Nanobody swaps and predicted binding to the chaperone NapD

The target is the chaperone NapD from Pseudomonadota: MNIASLVVRAKPEDFAVVHDFLKQVPGVEVQGESLETGRIVVTVEDGEGWSVTDSILKVNLGPRVQGVTLAYEYTDEGLENLEA

Starting nanobody (both chains are numbered sequentially, with no antibody scheme): EVQLLESGGGLVQPGGSLRLSCAASGFTFSNFNMSWVRQAPGKGPEWVSGIKAKSGRTYYADSVKGRFTISRDNSKNTLYLQMNSLRAEDTAVYYCAKLGLDRGGNIRLYRGQGTLVTVSS

Folding the sequences together gives this model.
């Protein structure tokens, strides 16, 4: 089982678009947000038919997403594959 | 340096097939999950398919399930995408992709220059 915590950055005026997109990404749940700082905290978890790494990629490609920071991870499948 | 080089694109009629290849270097290919991402003209990038390094499990966007097959050959450091029953909406530049992290923990997407697939009568 793999899980990651991400900080998604976006302009406050784009939060509605970003939220609508995040709801469509498998395994993603919004955990909190700050309009003041332009940050949305999400968790991403493996499931039937999707993987954490594929869902992180989808979040990173999201409309109006300015950037994605990996805040925390736990994995038995090597999210170490995310090393540069 | 991570290097990814896509090939195999071209012009094909609807219903046709193409096989894309991606030559990888600059990292231990067998350790990394790999993906295909495409970008149609005037549109944002779209995840197409992924393959896990350890389990070999494959995953597909709903728009391509049953038509596309991702595979890899770790002995050749090569990722593949077999595309069958191609449709006009599959027209896009296709990128081989790998996720990474920069020094600040930010997600970085590594991809090549892409290979153009045009599906047209």
């Amino acid at each position: 089982m793999n899980i990651a915590s991400l900080v998604v950055r976006a302009k406050p005026e784009d939060f509605a678009v970003v939220h609508d997109f995040l709801k469509q990404v498998p395994g993603v749940e919004v955990q909190g947000e700050s309009l003041e700082t332009g940050r949305i905290v999400v968790t991403v978890e493996d499931g039937e038919g999707w993987s954490v790494t594929d869902s992180i990629l989808k979040v990173n490609l999201g409309p109006r997403v300015q950037g994605v920071t990996l805040a925390y991870e736990y994995t038995d499948e090597g999210l170490e594959n995310l090393e540069a | 340096e991570v290097q990814l080089l896509e090939s195999g694109g071209g012009l094909v009629q609807p219903g046709g097939s193409l096989r894309l290849s991606c030559a990888a270097s600059g990292f231990t290919f067998s350790n990394f999950n790999m993906s295909w991402v495409r970008q149609a003209p005037g549109k944002g990038p779209e995840w197409v398919s992924g393959i896990k390094a350890k389990s070999g499990r494959t995953y597909y966007a709903d728009s391509v399930k049953g038509r596309f097959t991702i595979s890899r050959d770790n002995s050749k450091n090569t990722l593949y995408l077999q595309m069958n029953s191609l449709r006009a909406e599959d027209t896009a530049v296709y990128y081989c992709a790998k996720l990474g992290l920069d020094r600040g923990g930010n997600i970085r997407l590594y991809r090549g220059q892409g290979t153009l697939v045009t599906v047209s009568s």

All structures and binding outcomes here are computed, and only experiments could confirm them.

I'd call the first mutant, N33L+K52R+S55N, a heavy loser for predicted binding. In the starting design, which serves as the baseline, binder Asn33 hydrogen-bonds to target Thr53, binder Lys52 forms salt bridges with target Asp46 and Glu77, and binder Ser55 has no lasting contact. The mutant cannot be placed reliably on NapD, so its contacts are unknown and no single swap can be blamed.

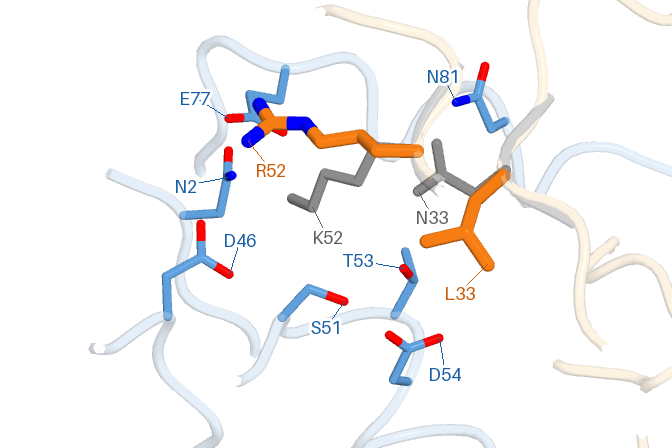
K52R and N33L overlaid on the baseline pose near target Asp46, Thr53 and Glu77, with old side chains in gray, new ones in orange and target residues in blue. Throughout, dashed lines are the polar contacts of just the one model drawn; the description keeps to bonds found in a majority of the models.

Think of K52S+L101D+N106G as a downgrade to predicted binding. Binder Ser52 trades the lysine's salt bridges for a hydrogen bond to target Glu80. Binder Asp101 gives up the leucine's packing against target Leu70 and Leu82 and brings a negative charge near target Glu83. Binder Gly106 loses the hydrogen bond to target Thr69, and neighboring Gly105 loses its backbone bond to target Leu70. Any of these could contribute.

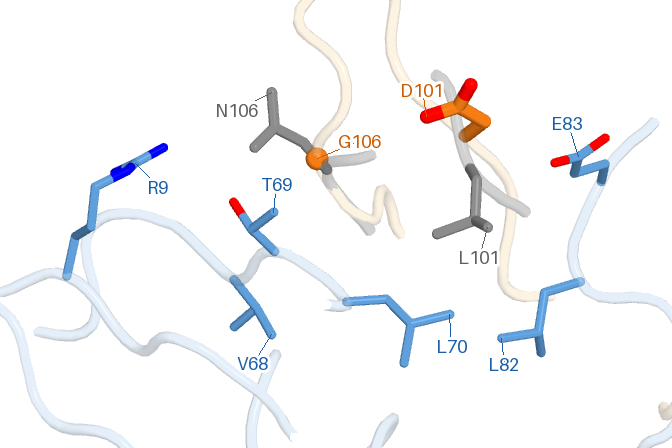
L101D and N106G with target Thr69, Leu70, Leu82 and Glu83.

If Y59W+K98L+L109I is made, binding is predicted to be poorer. In the baseline, binder Tyr59 lies against the target loop from Gly49 to Ser51, binder Leu109 meets target Leu57, and binder Lys98 has no steady partner on NapD. The mutant's pose is too uncertain to show which swap does the harm.

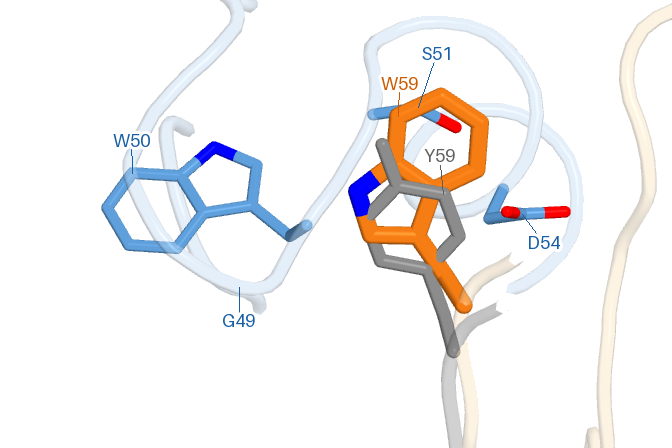
Y59W with target Gly49, Trp50, Ser51 and Asp54.

In the N33E mutant, the modelled interaction is roughly preserved. Binder Glu33 rests against target Thr53 instead of hydrogen-bonding to it, and bonds to target Ser51. Its charge sits near target Asp54, however, and binder Lys52 loses both salt bridges. The gains and losses may cancel, and the baseline stays as it is.

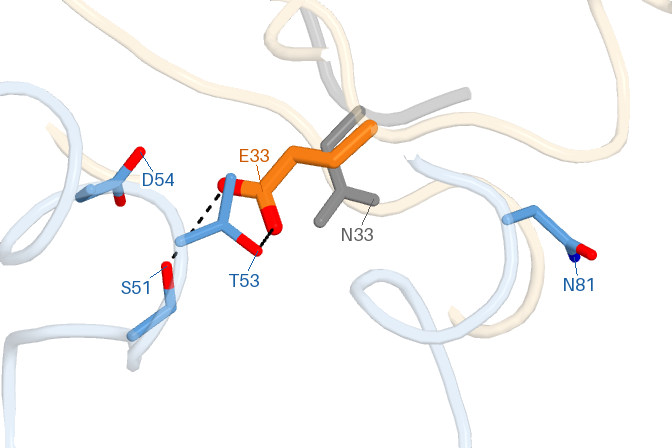
N33E with target Ser51, Thr53 and Asp54.

Carrying N106V, the binder is about level with the baseline in predicted binding. Binder Val106 only grazes target Val68 and Thr69, where asparagine makes a hydrogen bond to Thr69. That bond therefore seems to be worth little. The swap is not kept.

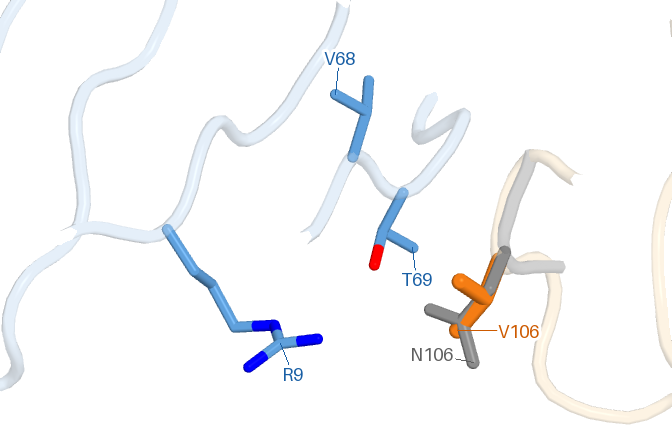
N106V with target Arg9, Val68 and Thr69.

I'd call F32V+L99I+L101T a winner for predicted binding, and it becomes the baseline. Binder Val32 drops the phenylalanine's contact with target Asn81. Binder Ile99 covers the same helical patch as leucine, made of target Thr53, Ile56 and Leu57. Binder Thr101 still meets target Leu70 but lets go of Leu82. Smaller side chains at 32 and 101 may leave more room for the target's C-terminal tail, though this mutant alone cannot divide the credit.

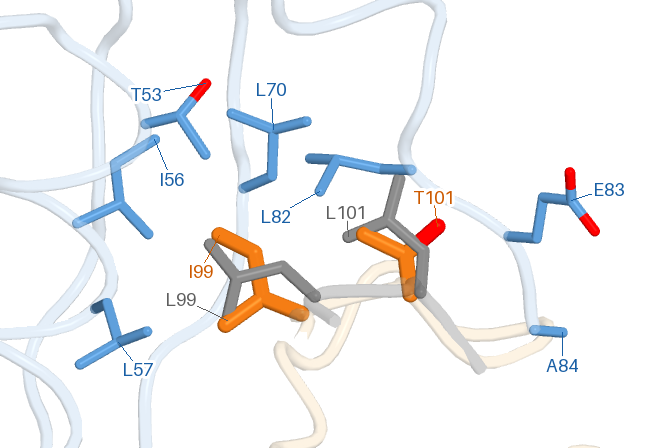
L99I and L101T with target Thr53, Ile56, Leu57, Leu70 and Leu82.

Think of T101F as a step down in expected binding. Binder Phe101 keeps the contact with target Leu70 and adds Leu79, while binder Lys54 and Arg57 gain hydrogen bonds to target Glu77 and Glu48, respectively. These added contacts do not explain the loss. The ring may simply be too bulky beside the tail.

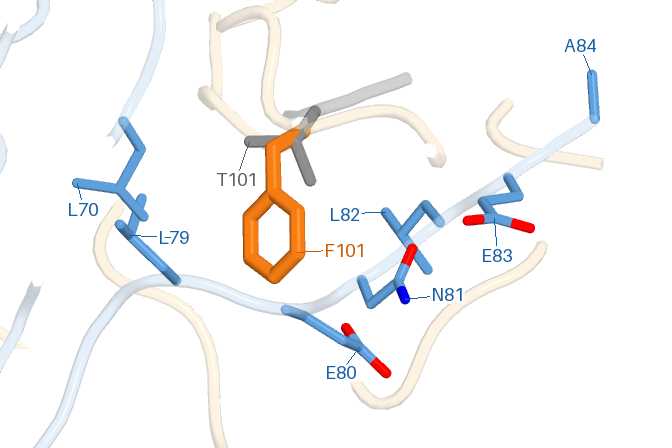
T101F with target Leu70, Leu79 and Leu82.

If G50V is made, predicted binding is far poorer. Binder Gly50 just brushes Asp54 on the target helix, and with valine no dependable pose emerges. Glycine has no side chain, so a plausible reading is that a branched one does not fit here.

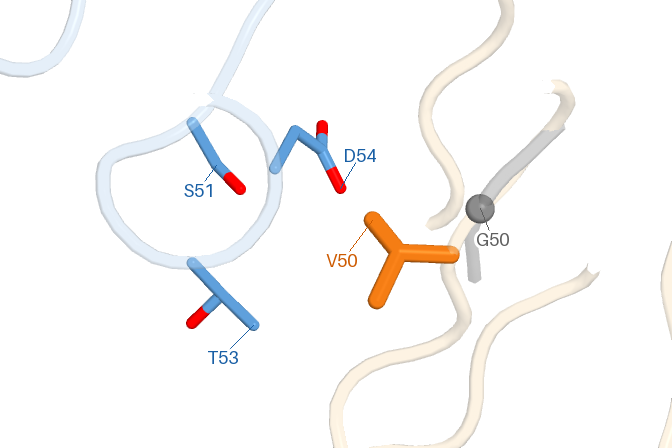
G50V with target Ser51, Thr53 and Asp54.

In the G100S mutant, the computed interaction is strengthened, and the swap joins the baseline. Binder Gly100 has no steady contact, and Ser100 only skims target Leu82, which hardly accounts for the gain. Serine allows fewer backbone shapes than glycine and may steady the binder's CDR3 loop.

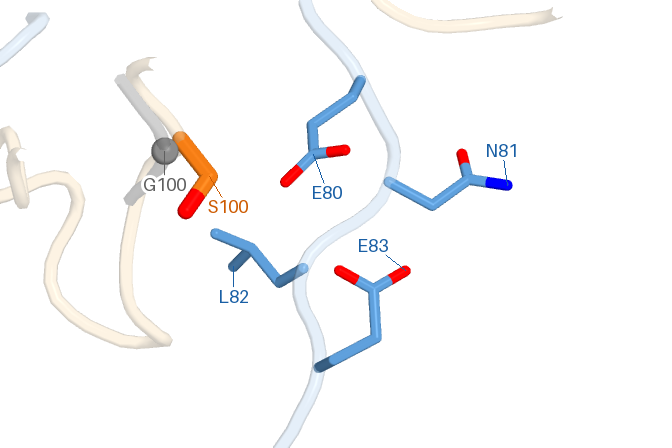
G100S with target Glu80, Asn81, Leu82 and Glu83.

Carrying V32F, the binder falls behind the baseline in predicted binding. Binder Val32 lightly touches target Glu80, whereas the restored phenylalanine leans on target Asn81 again. This reversal isolates one of the three earlier swaps and favors valine in this setting, perhaps because the ring holds the tail in a less suitable position.

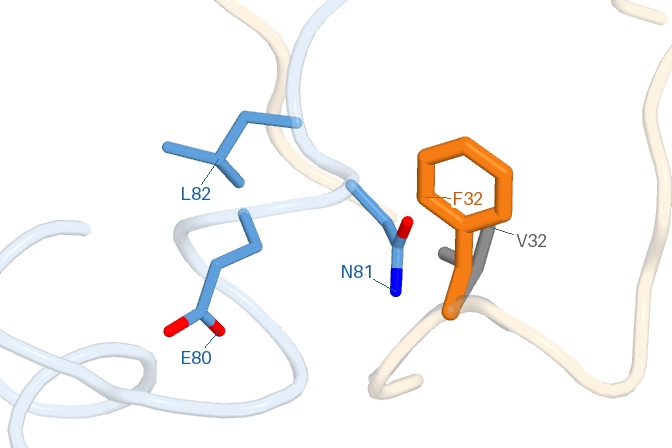
V32F with target Glu80, Asn81 and Leu82.

I'd call G26N+S100K+I107T a loser for modelled binding, by a wide margin. Binder position 26 has no steady contact either way, and binder Lys100 only brushes target Glu80, Glu83 and Ala84. Binder Thr107 keeps the backbone bond to target Val68 and adds hydrogen bonds to Asn60 and Val68, but lacks the isoleucine's packing against target Ile56, Asn60 and Val68. A small polar group in that largely hydrophobic site is a reasonable suspect, although it is not tested alone.

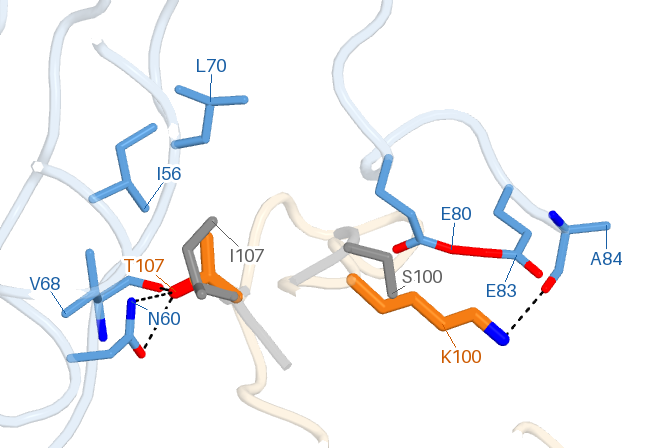
I107T and S100K with target Ile56, Asn60, Val68, Glu80 and Glu83.

Think of S100V as a downgrade to computed binding. Binder Val100 settles against target Glu83 in place of serine's light touch on Leu82. Elsewhere, binder Asn33 stops packing against target Thr53, and binder Ser35 loses a hydrogen bond to target Asp54. The branched side chain may gain its tail contact at the expense of the fit on the helix.

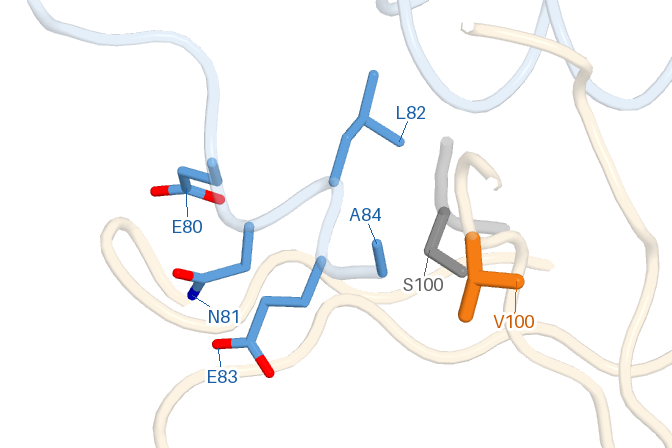
S100V with target Leu82, Glu83 and Ala84.

If S35I is made, binding is expected to be much poorer. The hydroxyl of binder Ser35 suits its hydrogen-bond partner, target Asp54. Isoleucine cannot make that bond and would probably crowd the carboxylate with nonpolar bulk, but the mutant yields no trustworthy pose to confirm this.

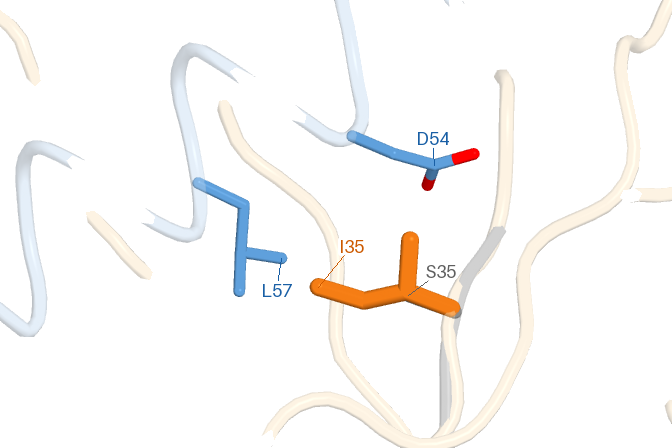
S35I overlaid on the baseline pose, with target Asp54 and Leu57.

In the N33E mutant, now made on the baseline carrying F32V+L99I+G100S+L101T, the predicted interaction is strengthened, and the swap is kept. Binder Glu33 again exchanges a hydrogen bond to target Thr53 for one to Ser51, and lies near the like charges of target Asp54 and Glu77. This time binder Lys52 moves its salt bridge from target Asp46 to Asp76, and the backbones of binder Ala53 and Lys54 bond to target Glu77. These gains apparently outweigh the repulsion and the loss of binder Ser35's bond to target Asp54. A swap that is neutral in one background can help in another.

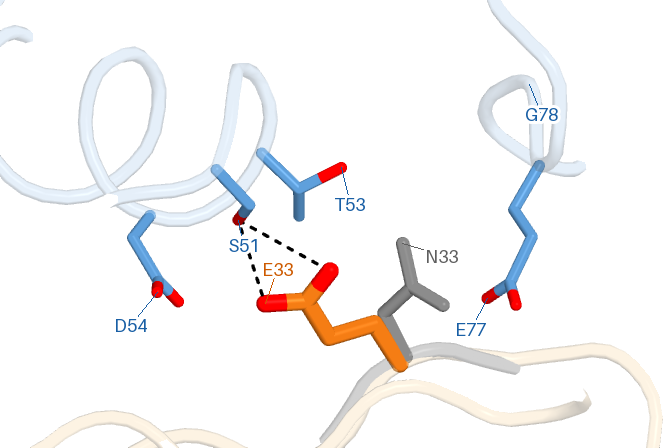
N33E with target Ser51, Thr53, Asp54 and Glu77.

Carrying T101I, the binder is impaired in predicted binding. In this baseline, binder Thr101 sits against target Leu70 and Leu79 and pairs its backbone with those of target Glu80 and Leu82. Ile101 packs against Leu70 and Leu82 and keeps only the Leu82 bond, while binder Lys52 loses its bridge to target Asp76. As with phenylalanine, a larger hydrophobic side chain seems to suit the tail less well.

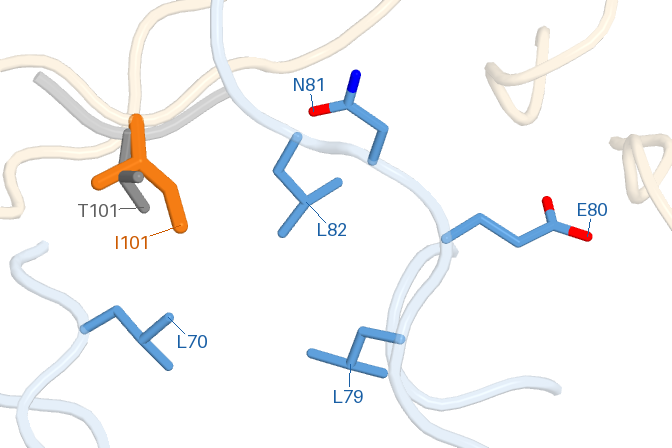
T101I with target Leu70, Leu79, Glu80 and Leu82.

I'd call I107M a major loser for predicted binding. Binder Met107 retains the isoleucine's contacts and reaches further, to target Leu6 and Leu70. But the pose shifts, parting binder Val32 from target Glu80 and binder Lys52 from target Asp76. The site seems to need isoleucine's compact shape as well as its hydrophobicity.

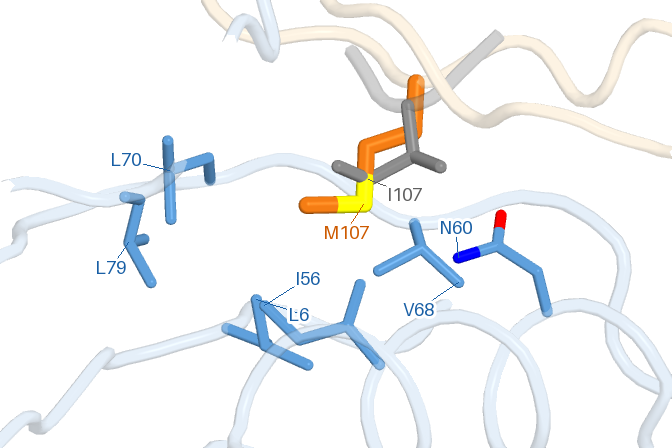
I107M with target Leu6, Ile56, Asn60, Val68 and Leu70.

Think of S100L as a setback for modelled binding. Binder Ser100 by now rests against target Leu82, whereas Leu100 meets target Ala84. Binder Ala53 and Lys54 gain backbone bonds to target Glu80, but binder Val32 loses that residue and binder Lys52 loses its bridge to target Asp76. Extra bulk at position 100 probably rearranges the tail.

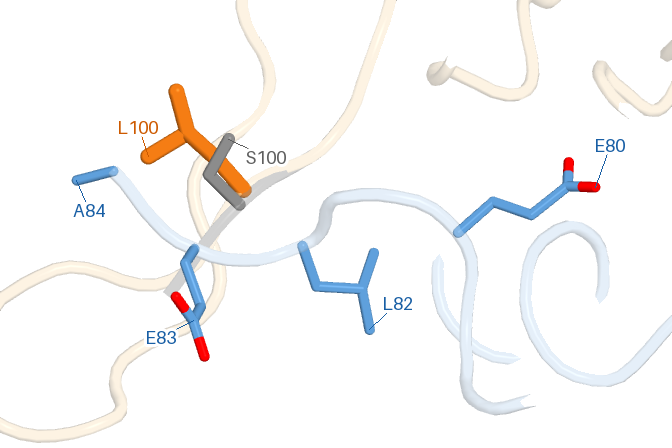
S100L with target Glu80, Leu82 and Ala84.

If V32I+R57K+Y59T is made, predicted binding is comparable, and the baseline stands. Binder Ile32 meets target Glu80 as valine does. Binder Lys57 bonds to the target backbone at Gly47, where arginine uses Glu48. Binder Thr59 stays against target Gly49 and Trp50, leaves Ser51 and hydrogen-bonds to Asp54. That new bond may offset losses elsewhere, including binder Lys52's bridge to target Asp76.

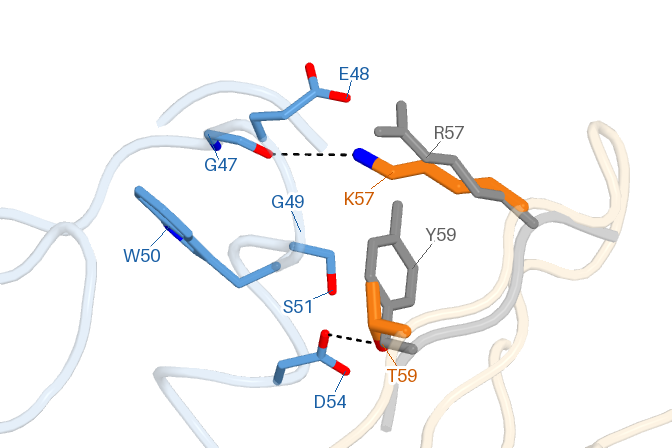
Y59T and R57K with target Gly47, Glu48, Gly49, Trp50 and Asp54.

The best design carries F32V+N33E+L99I+G100S+L101T, has a confidently modelled interface and is predicted to bind far better than the start: EVQLLESGGGLVQPGGSLRLSCAASGFTFSNVEMSWVRQAPGKGPEWVSGIKAKSGRTYYADSVKGRFTISRDNSKNTLYLQMNSLRAEDTAVYYCAKISTDRGGNIRLYRGQGTLVTVSS

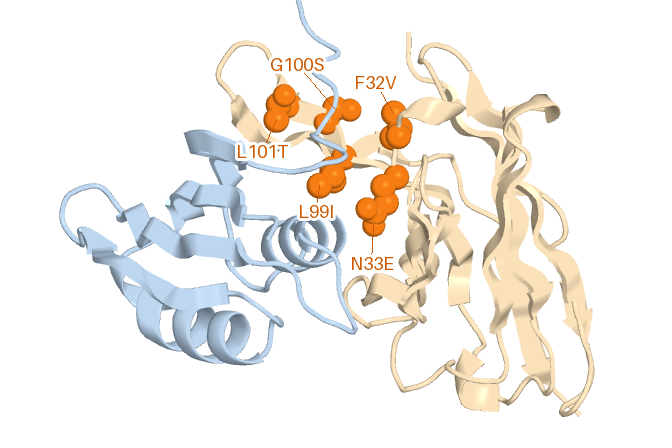
The final complex, with the target in pale blue, the binder in pale orange and side chains that differ from the start as orange spheres.

The predictions favor a binder that covers the NapD helix from Thr53 to Leu61 with nonpolar side chains, here framework Val37, Pro45 and Trp47 and CDR3 Ile99, Ile107 and Leu109. Binder Gly105 and Ile107 also pair their backbones with the target strand at Leu70 and Val68, while the hydrogen bond from binder Asn106 appears dispensable.

Along the target's acidic tail, they favor modest side chains on the binder: valine at 32, serine at 100 and threonine at 101. Binder Lys52 and Arg108 supply positive charge for target Asp76 and Glu83, and the CDR2 backbone holds target Glu77. Glutamate at binder position 33 helps once the other kept swaps are present, and positions 32, 57 and 59 tolerate one joint change.

The swaps to avoid, by these predictions, are those that add bulk at binder Gly50 or Ser35 beside target Asp54, put a ring at 32, place larger hydrophobic residues at 100 or 101, or exchange Ile107 for methionine or possibly threonine. Several of these add contacts yet lower predicted binding, so a swap is best judged by its effect on the whole interface.